Fitting an antibody to a DUF3244 protein

A surface built from strands and loops poses a mixed chemical problem. Greasy side chains lie beside charged ones and backbone groups, and a binder must suit all three as it displaces water. Here that surface belongs to a DUF3244 domain-containing protein from Bacteroides thetaiotaomicron. All structures and binding effects described here are computed, not measured.

Target sequence: MYPLNLYYEGSTLFIHANIDLENIIIEVKDSFNKTIYLDLTSIQANNEHVFTLENISSGEYIIEIKSGENYIIGCFIL

Starting antibody Fv: VH: EVQLVESGGGLVQPGGSLRLSCAASGFTLNDYIMHWVRQAPGKGLEWVASIIVVYSRTYYADSVKGRFTISADTSKNTAYLQMNSLRAEDTAVYYCARAVDRGRYWVLDYWGQGTLVTVSS VL: DIQMTQSPSSLSASVGDRVTITCRASQSIYNHLAWYQQKPGKAPKLLIYSATSLESGVPSRFSGSRSGTDFTLTISSLQPEDFATYYCQQIDFDLTSTFGQGTKVEIK

Residues are numbered sequentially along each chain, not by an antibody scheme. Each mutant is compared with the baseline, the best design so far. The first baseline is the starting Fv, which has no reliably modelled position on the target.

Heavy-chain W106L, in CDR-H3, is predicted to destabilize the complex. Leucine is still hydrophobic but lacks tryptophan's broad ring and its NH donor. Either loss might matter, though neither design is placed well enough to tell. Tryptophan stays.

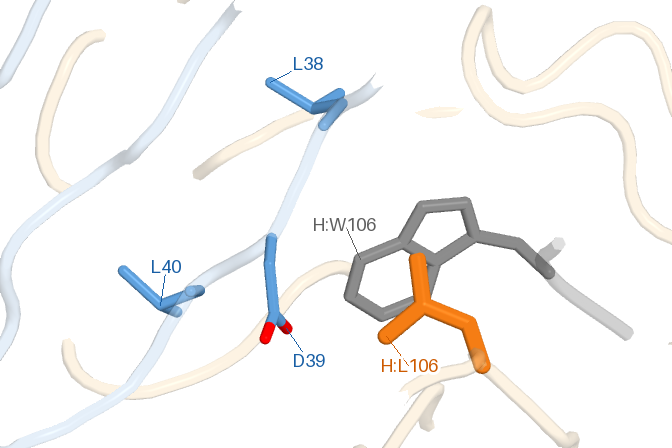
Heavy-chain W106L near target L38, D39 and L40, with the old side chain gray, the new one orange and target residues blue. Only one of the repeated predictions is pictured each time, with dashes for its possible hydrogen bonds; the text goes by what most predictions agree on, which may be fewer bonds.

With heavy-chain Y55G, in CDR-H2, the modelled interaction gets weaker. Glycine removes the whole side chain and loosens the backbone. The docking remains uncertain, so no particular contact can be blamed, and the edit is dropped.

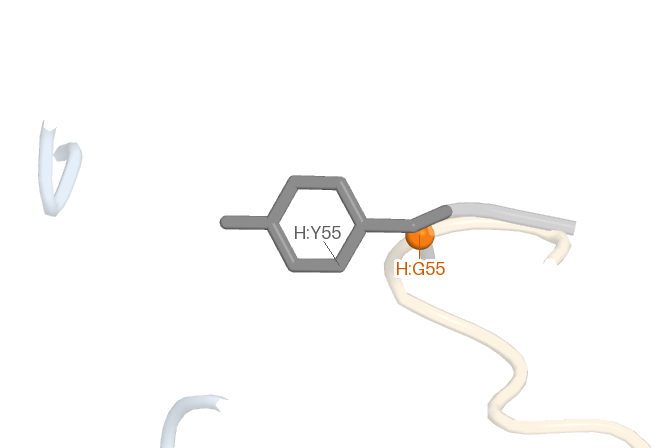
Heavy-chain Y55G, with the old binder overlaid on the new pose and no target residue near enough to draw.

Heavy-chain Y55T is also expected to hurt and is discarded. Threonine offers a hydroxyl on a short, branched side chain. There is again no dependable pose, but a hydroxyl without the ring's reach appears insufficient.

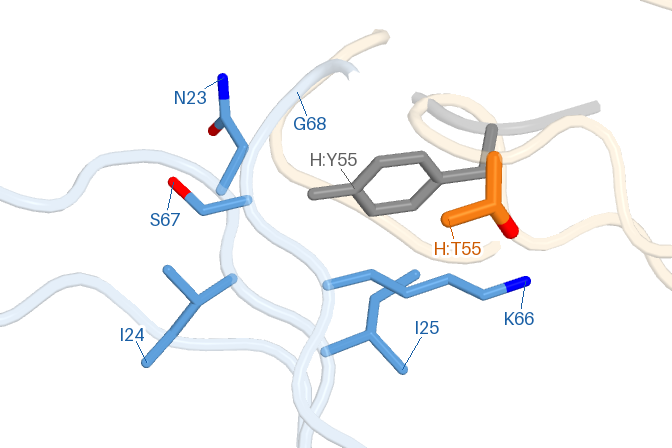
Heavy-chain Y55T with target N23, I25, K66 and G68 among the residues drawn.

Heavy-chain Y55F weakens the modelled interaction too, with the placement still unresolved. Phenylalanine keeps the ring and loses only the hydroxyl. Together, these substitutions suggest that the position needs both features, and the baseline keeps tyrosine.

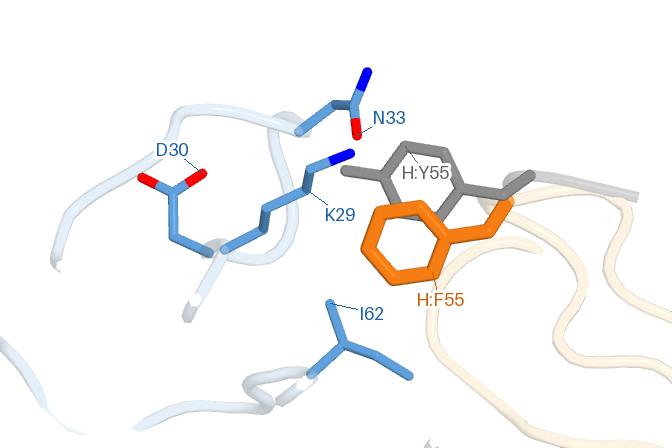
Heavy-chain Y55F, with the old binder overlaid on the new pose, near target K29, D30, N33 and I62.

Light-chain Q27R, in CDR-L1, leaves predicted stability about the same. Trading a neutral amide for a positive charge does not settle the antibody into a credible position, and glutamine is retained.

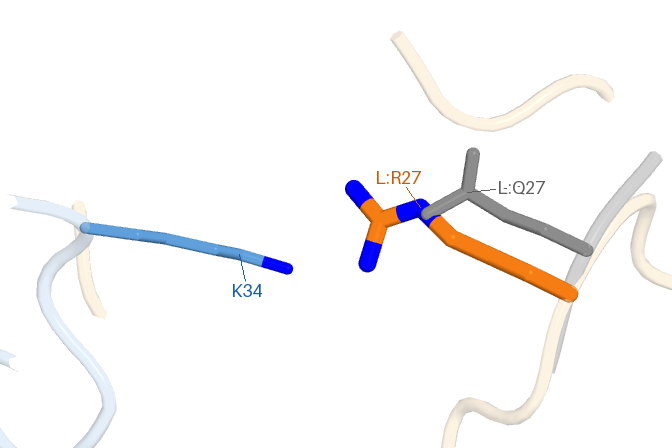
Light-chain Q27R near target K34.

Heavy-chain R104N, in CDR-H3, is predicted to stabilize the complex. The antibody now adopts a well-defined pose, in which the asparagine rests against target Y37 and hydrogen-bonds to the backbone of target T52. The gain could come from these contacts or from removing a long, charged arginine that fits poorly. This mutant becomes the baseline.

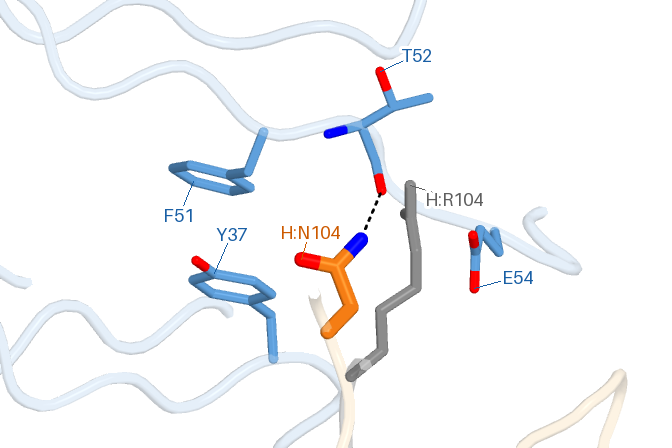
Heavy-chain R104N among target Y37, F51, T52 and E54.

Heavy-chain D31S, in CDR-H1, is expected to make little difference. Aspartate and serine both hydrogen-bond to target N23, suggesting that a small polar group suffices and the charge is dispensable. The baseline keeps aspartate.

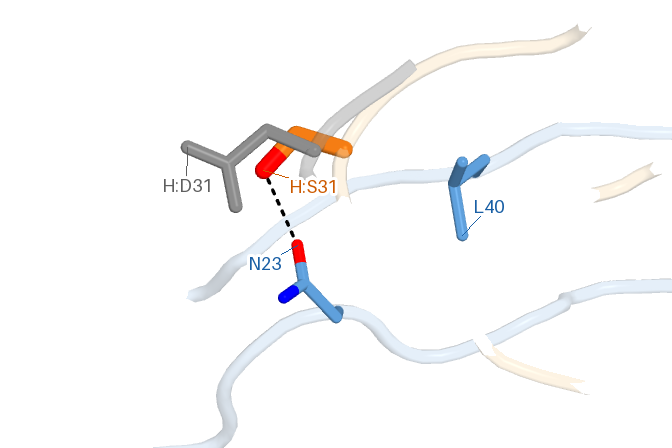
Heavy-chain D31S near target N23 and L40.

The modelled interaction gets weaker with heavy-chain I33Y, also in CDR-H1. Isoleucine only grazes target L40, yet with tyrosine the antibody can no longer be placed reliably. The larger ring may crowd the interface or neighbouring loops, since a light contact need not mean spare room. The edit is dropped.

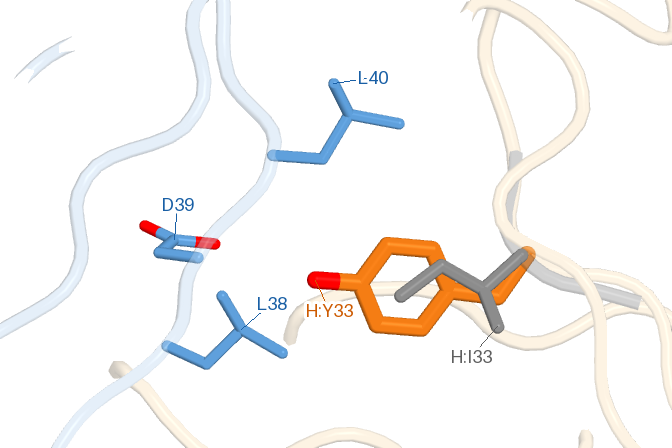
Heavy-chain I33Y beside target L38, D39 and L40.

Heavy-chain Y32W, next door, is predicted to be neutral. Either ring makes only glancing contact with target L40. Heavy-chain I33 now sits more snugly against that leucine, but this brings no clear benefit, and tyrosine stays.

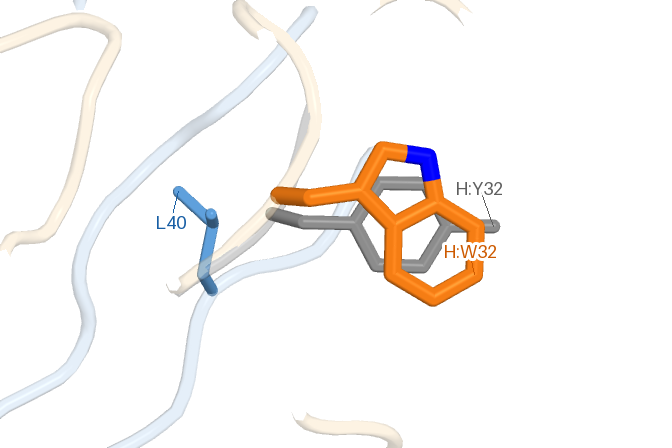
Heavy-chain Y32W near target L40.

Heavy-chain I52V, in CDR-H2, is predicted to destabilize the complex severely. Isoleucine nestles against target I25 and L40, whereas the valine mutant has no trustworthy pose. Valine is just one carbon smaller, so the result suggests that this hydrophobic patch needs to be closely filled. Isoleucine is retained.

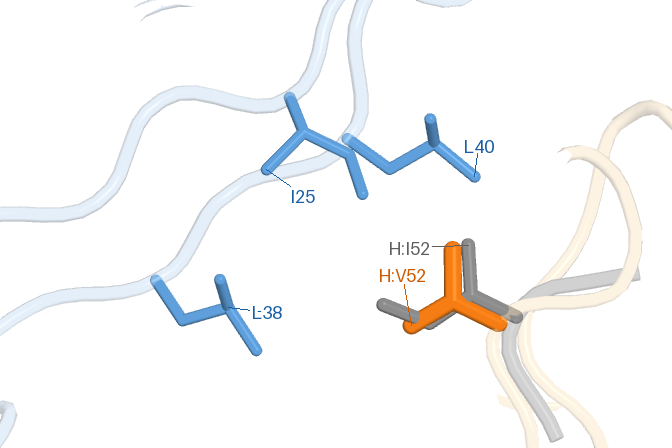
Heavy-chain I52V with target I25, L38 and L40.

Light-chain Y30F, in CDR-L1, leaves the modelled interaction essentially unchanged. Tyrosine lies against target E54 and N55, while phenylalanine keeps only the N55 contact. Neither the hydroxyl nor the contact with E54 seems to contribute much. The edit is not carried forward.

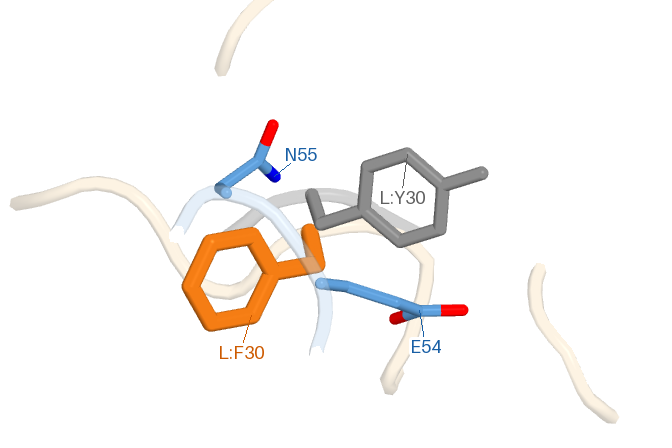
Light-chain Y30F beside target E54 and N55.

Heavy-chain N104P is expected neither to help nor to hurt. Proline gives up asparagine's contact with target Y37 and its hydrogen bond to the target T52 backbone, and makes no lasting contact of its own. The earlier gain at this position may therefore owe more to losing arginine than to anything asparagine adds. Asparagine remains in the baseline.

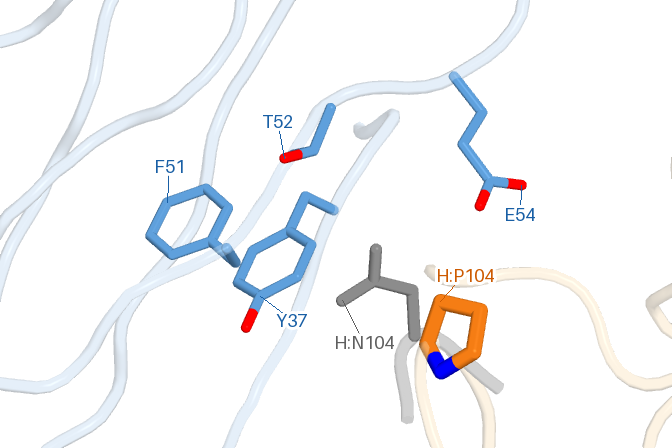
Heavy-chain N104P among target Y37, F51, T52 and E54.

Heavy-chain V54T, in CDR-H2, is expected to hurt. Valine presses against target N23, but threonine scarcely reaches it. The two have similar shapes, so replacing a methyl with a hydroxyl that prefers water probably loosens the fit, even against a polar partner. Valine stays.

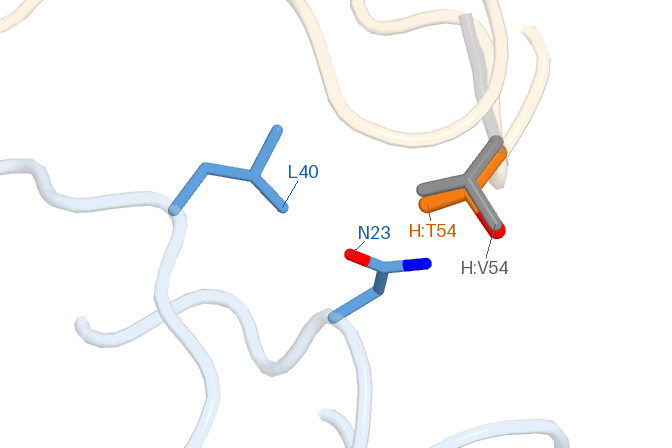
Heavy-chain V54T near target N23 and L40.

With heavy-chain Y59H, also in CDR-H2, the modelled interaction gets stronger. Tyrosine just brushes target L38, the smaller histidine has no persistent target contact, and light-chain Y30 loses its contact with target E54. These changes do not explain the gain. The edit joins heavy-chain R104N in the baseline.

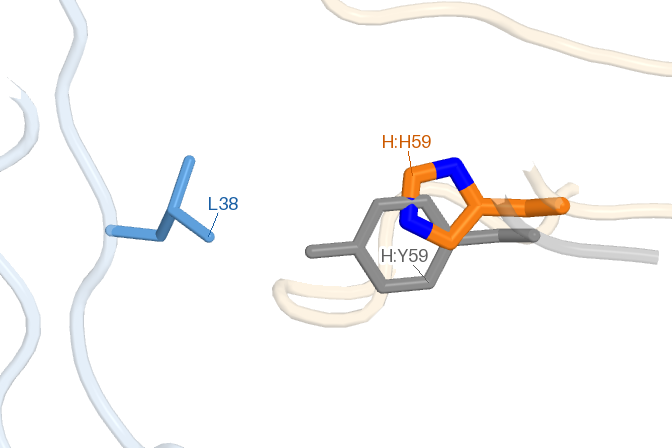
Heavy-chain Y59H near target L38.

Predicted stability holds steady with heavy-chain Y32F. Phenylalanine skims target L40 as tyrosine does. Given the similar result with tryptophan, this CDR-H1 position seems indifferent to which of these rings it carries, and the baseline is unchanged.

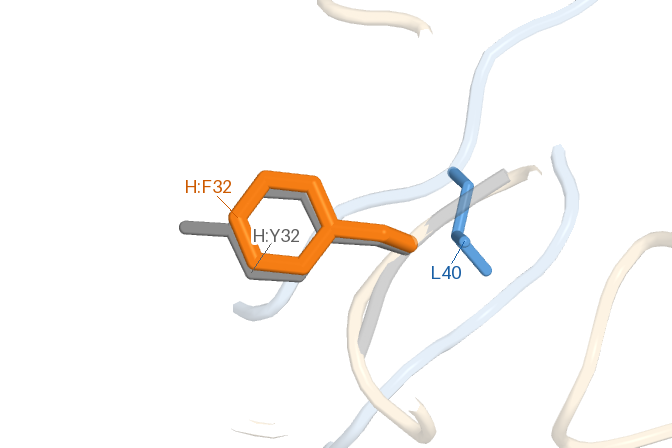
Heavy-chain Y32F near target L40.

Heavy-chain D101N, in CDR-H3, is predicted to stabilize the complex greatly. The aspartate sits close to target D39, putting two negative charges together. Asparagine is nearly the same size but neutral, and it hydrogen-bonds to D39. Heavy-chain W106 also gains contact with target L38. Turning a repulsion into an attraction probably lets the loop settle more closely, and the edit is kept.

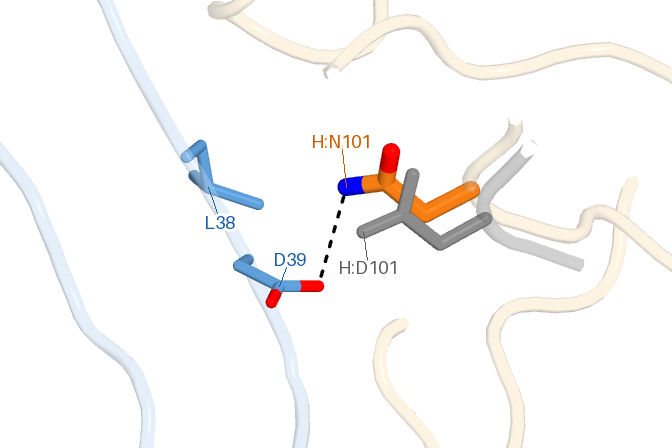
Heavy-chain D101N beside target L38 and D39.

The best design overall carries heavy-chain R104N, Y59H and D101N. It has a confidently modelled interface and is predicted to form a far more stable complex than the starting Fv.

Final design: VH: EVQLVESGGGLVQPGGSLRLSCAASGFTLNDYIMHWVRQAPGKGLEWVASIIVVYSRTHYADSVKGRFTISADTSKNTAYLQMNSLRAEDTAVYYCARAVNRGNYWVLDYWGQGTLVTVSS VL: DIQMTQSPSSLSASVGDRVTITCRASQSIYNHLAWYQQKPGKAPKLLIYSATSLESGVPSRFSGSRSGTDFTLTISSLQPEDFATYYCQQIDFDLTSTFGQGTKVEIK

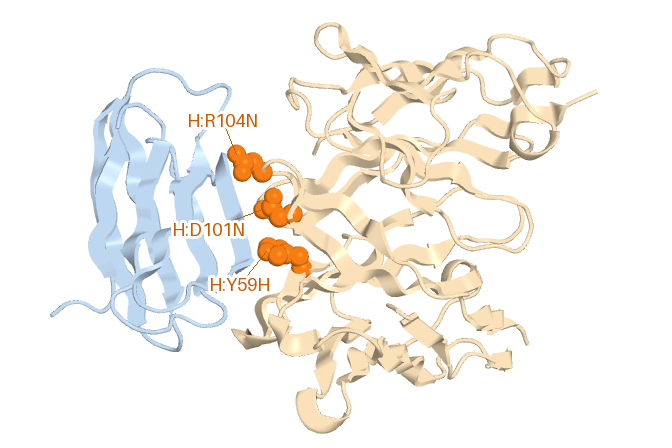
The whole final complex, with the target pale blue, the binder pale orange and side chains that differ from the start as orange spheres.

The predictions favor a binder that covers target I25, L38 and L40 with well-fitted hydrophobic side chains. Heavy-chain I52 meets I25 and L40, and valine is a poor substitute. Heavy-chain W106 lies across target L38 to L40 and hydrogen-bonds to the L38 backbone. Light-chain F93 covers target T35 to L38, and light-chain L95 also meets L38, although no mutant tests either.

Around this core, the models favor a neutral hydrogen-bonding amide at heavy-chain 101, facing target D39. They prefer tyrosine at heavy-chain 55, where it lies against target I25, K66 and G68 and bonds to the backbone of N23, K66 and G68. Target N23 is served by nonpolar heavy-chain V54 and a small polar residue at heavy-chain 31. Heavy-chain R57 adds an untested salt bridge to target E27. Asparagine or proline suits heavy-chain 104, and histidine is preferred at heavy-chain 59 for unclear reasons.

On the heavy chain, the predictions argue against arginine at 104, tyrosine at 33, threonine at 54, trimming the side chains at 52, 55 or 106, and placing a negative charge beside target D39.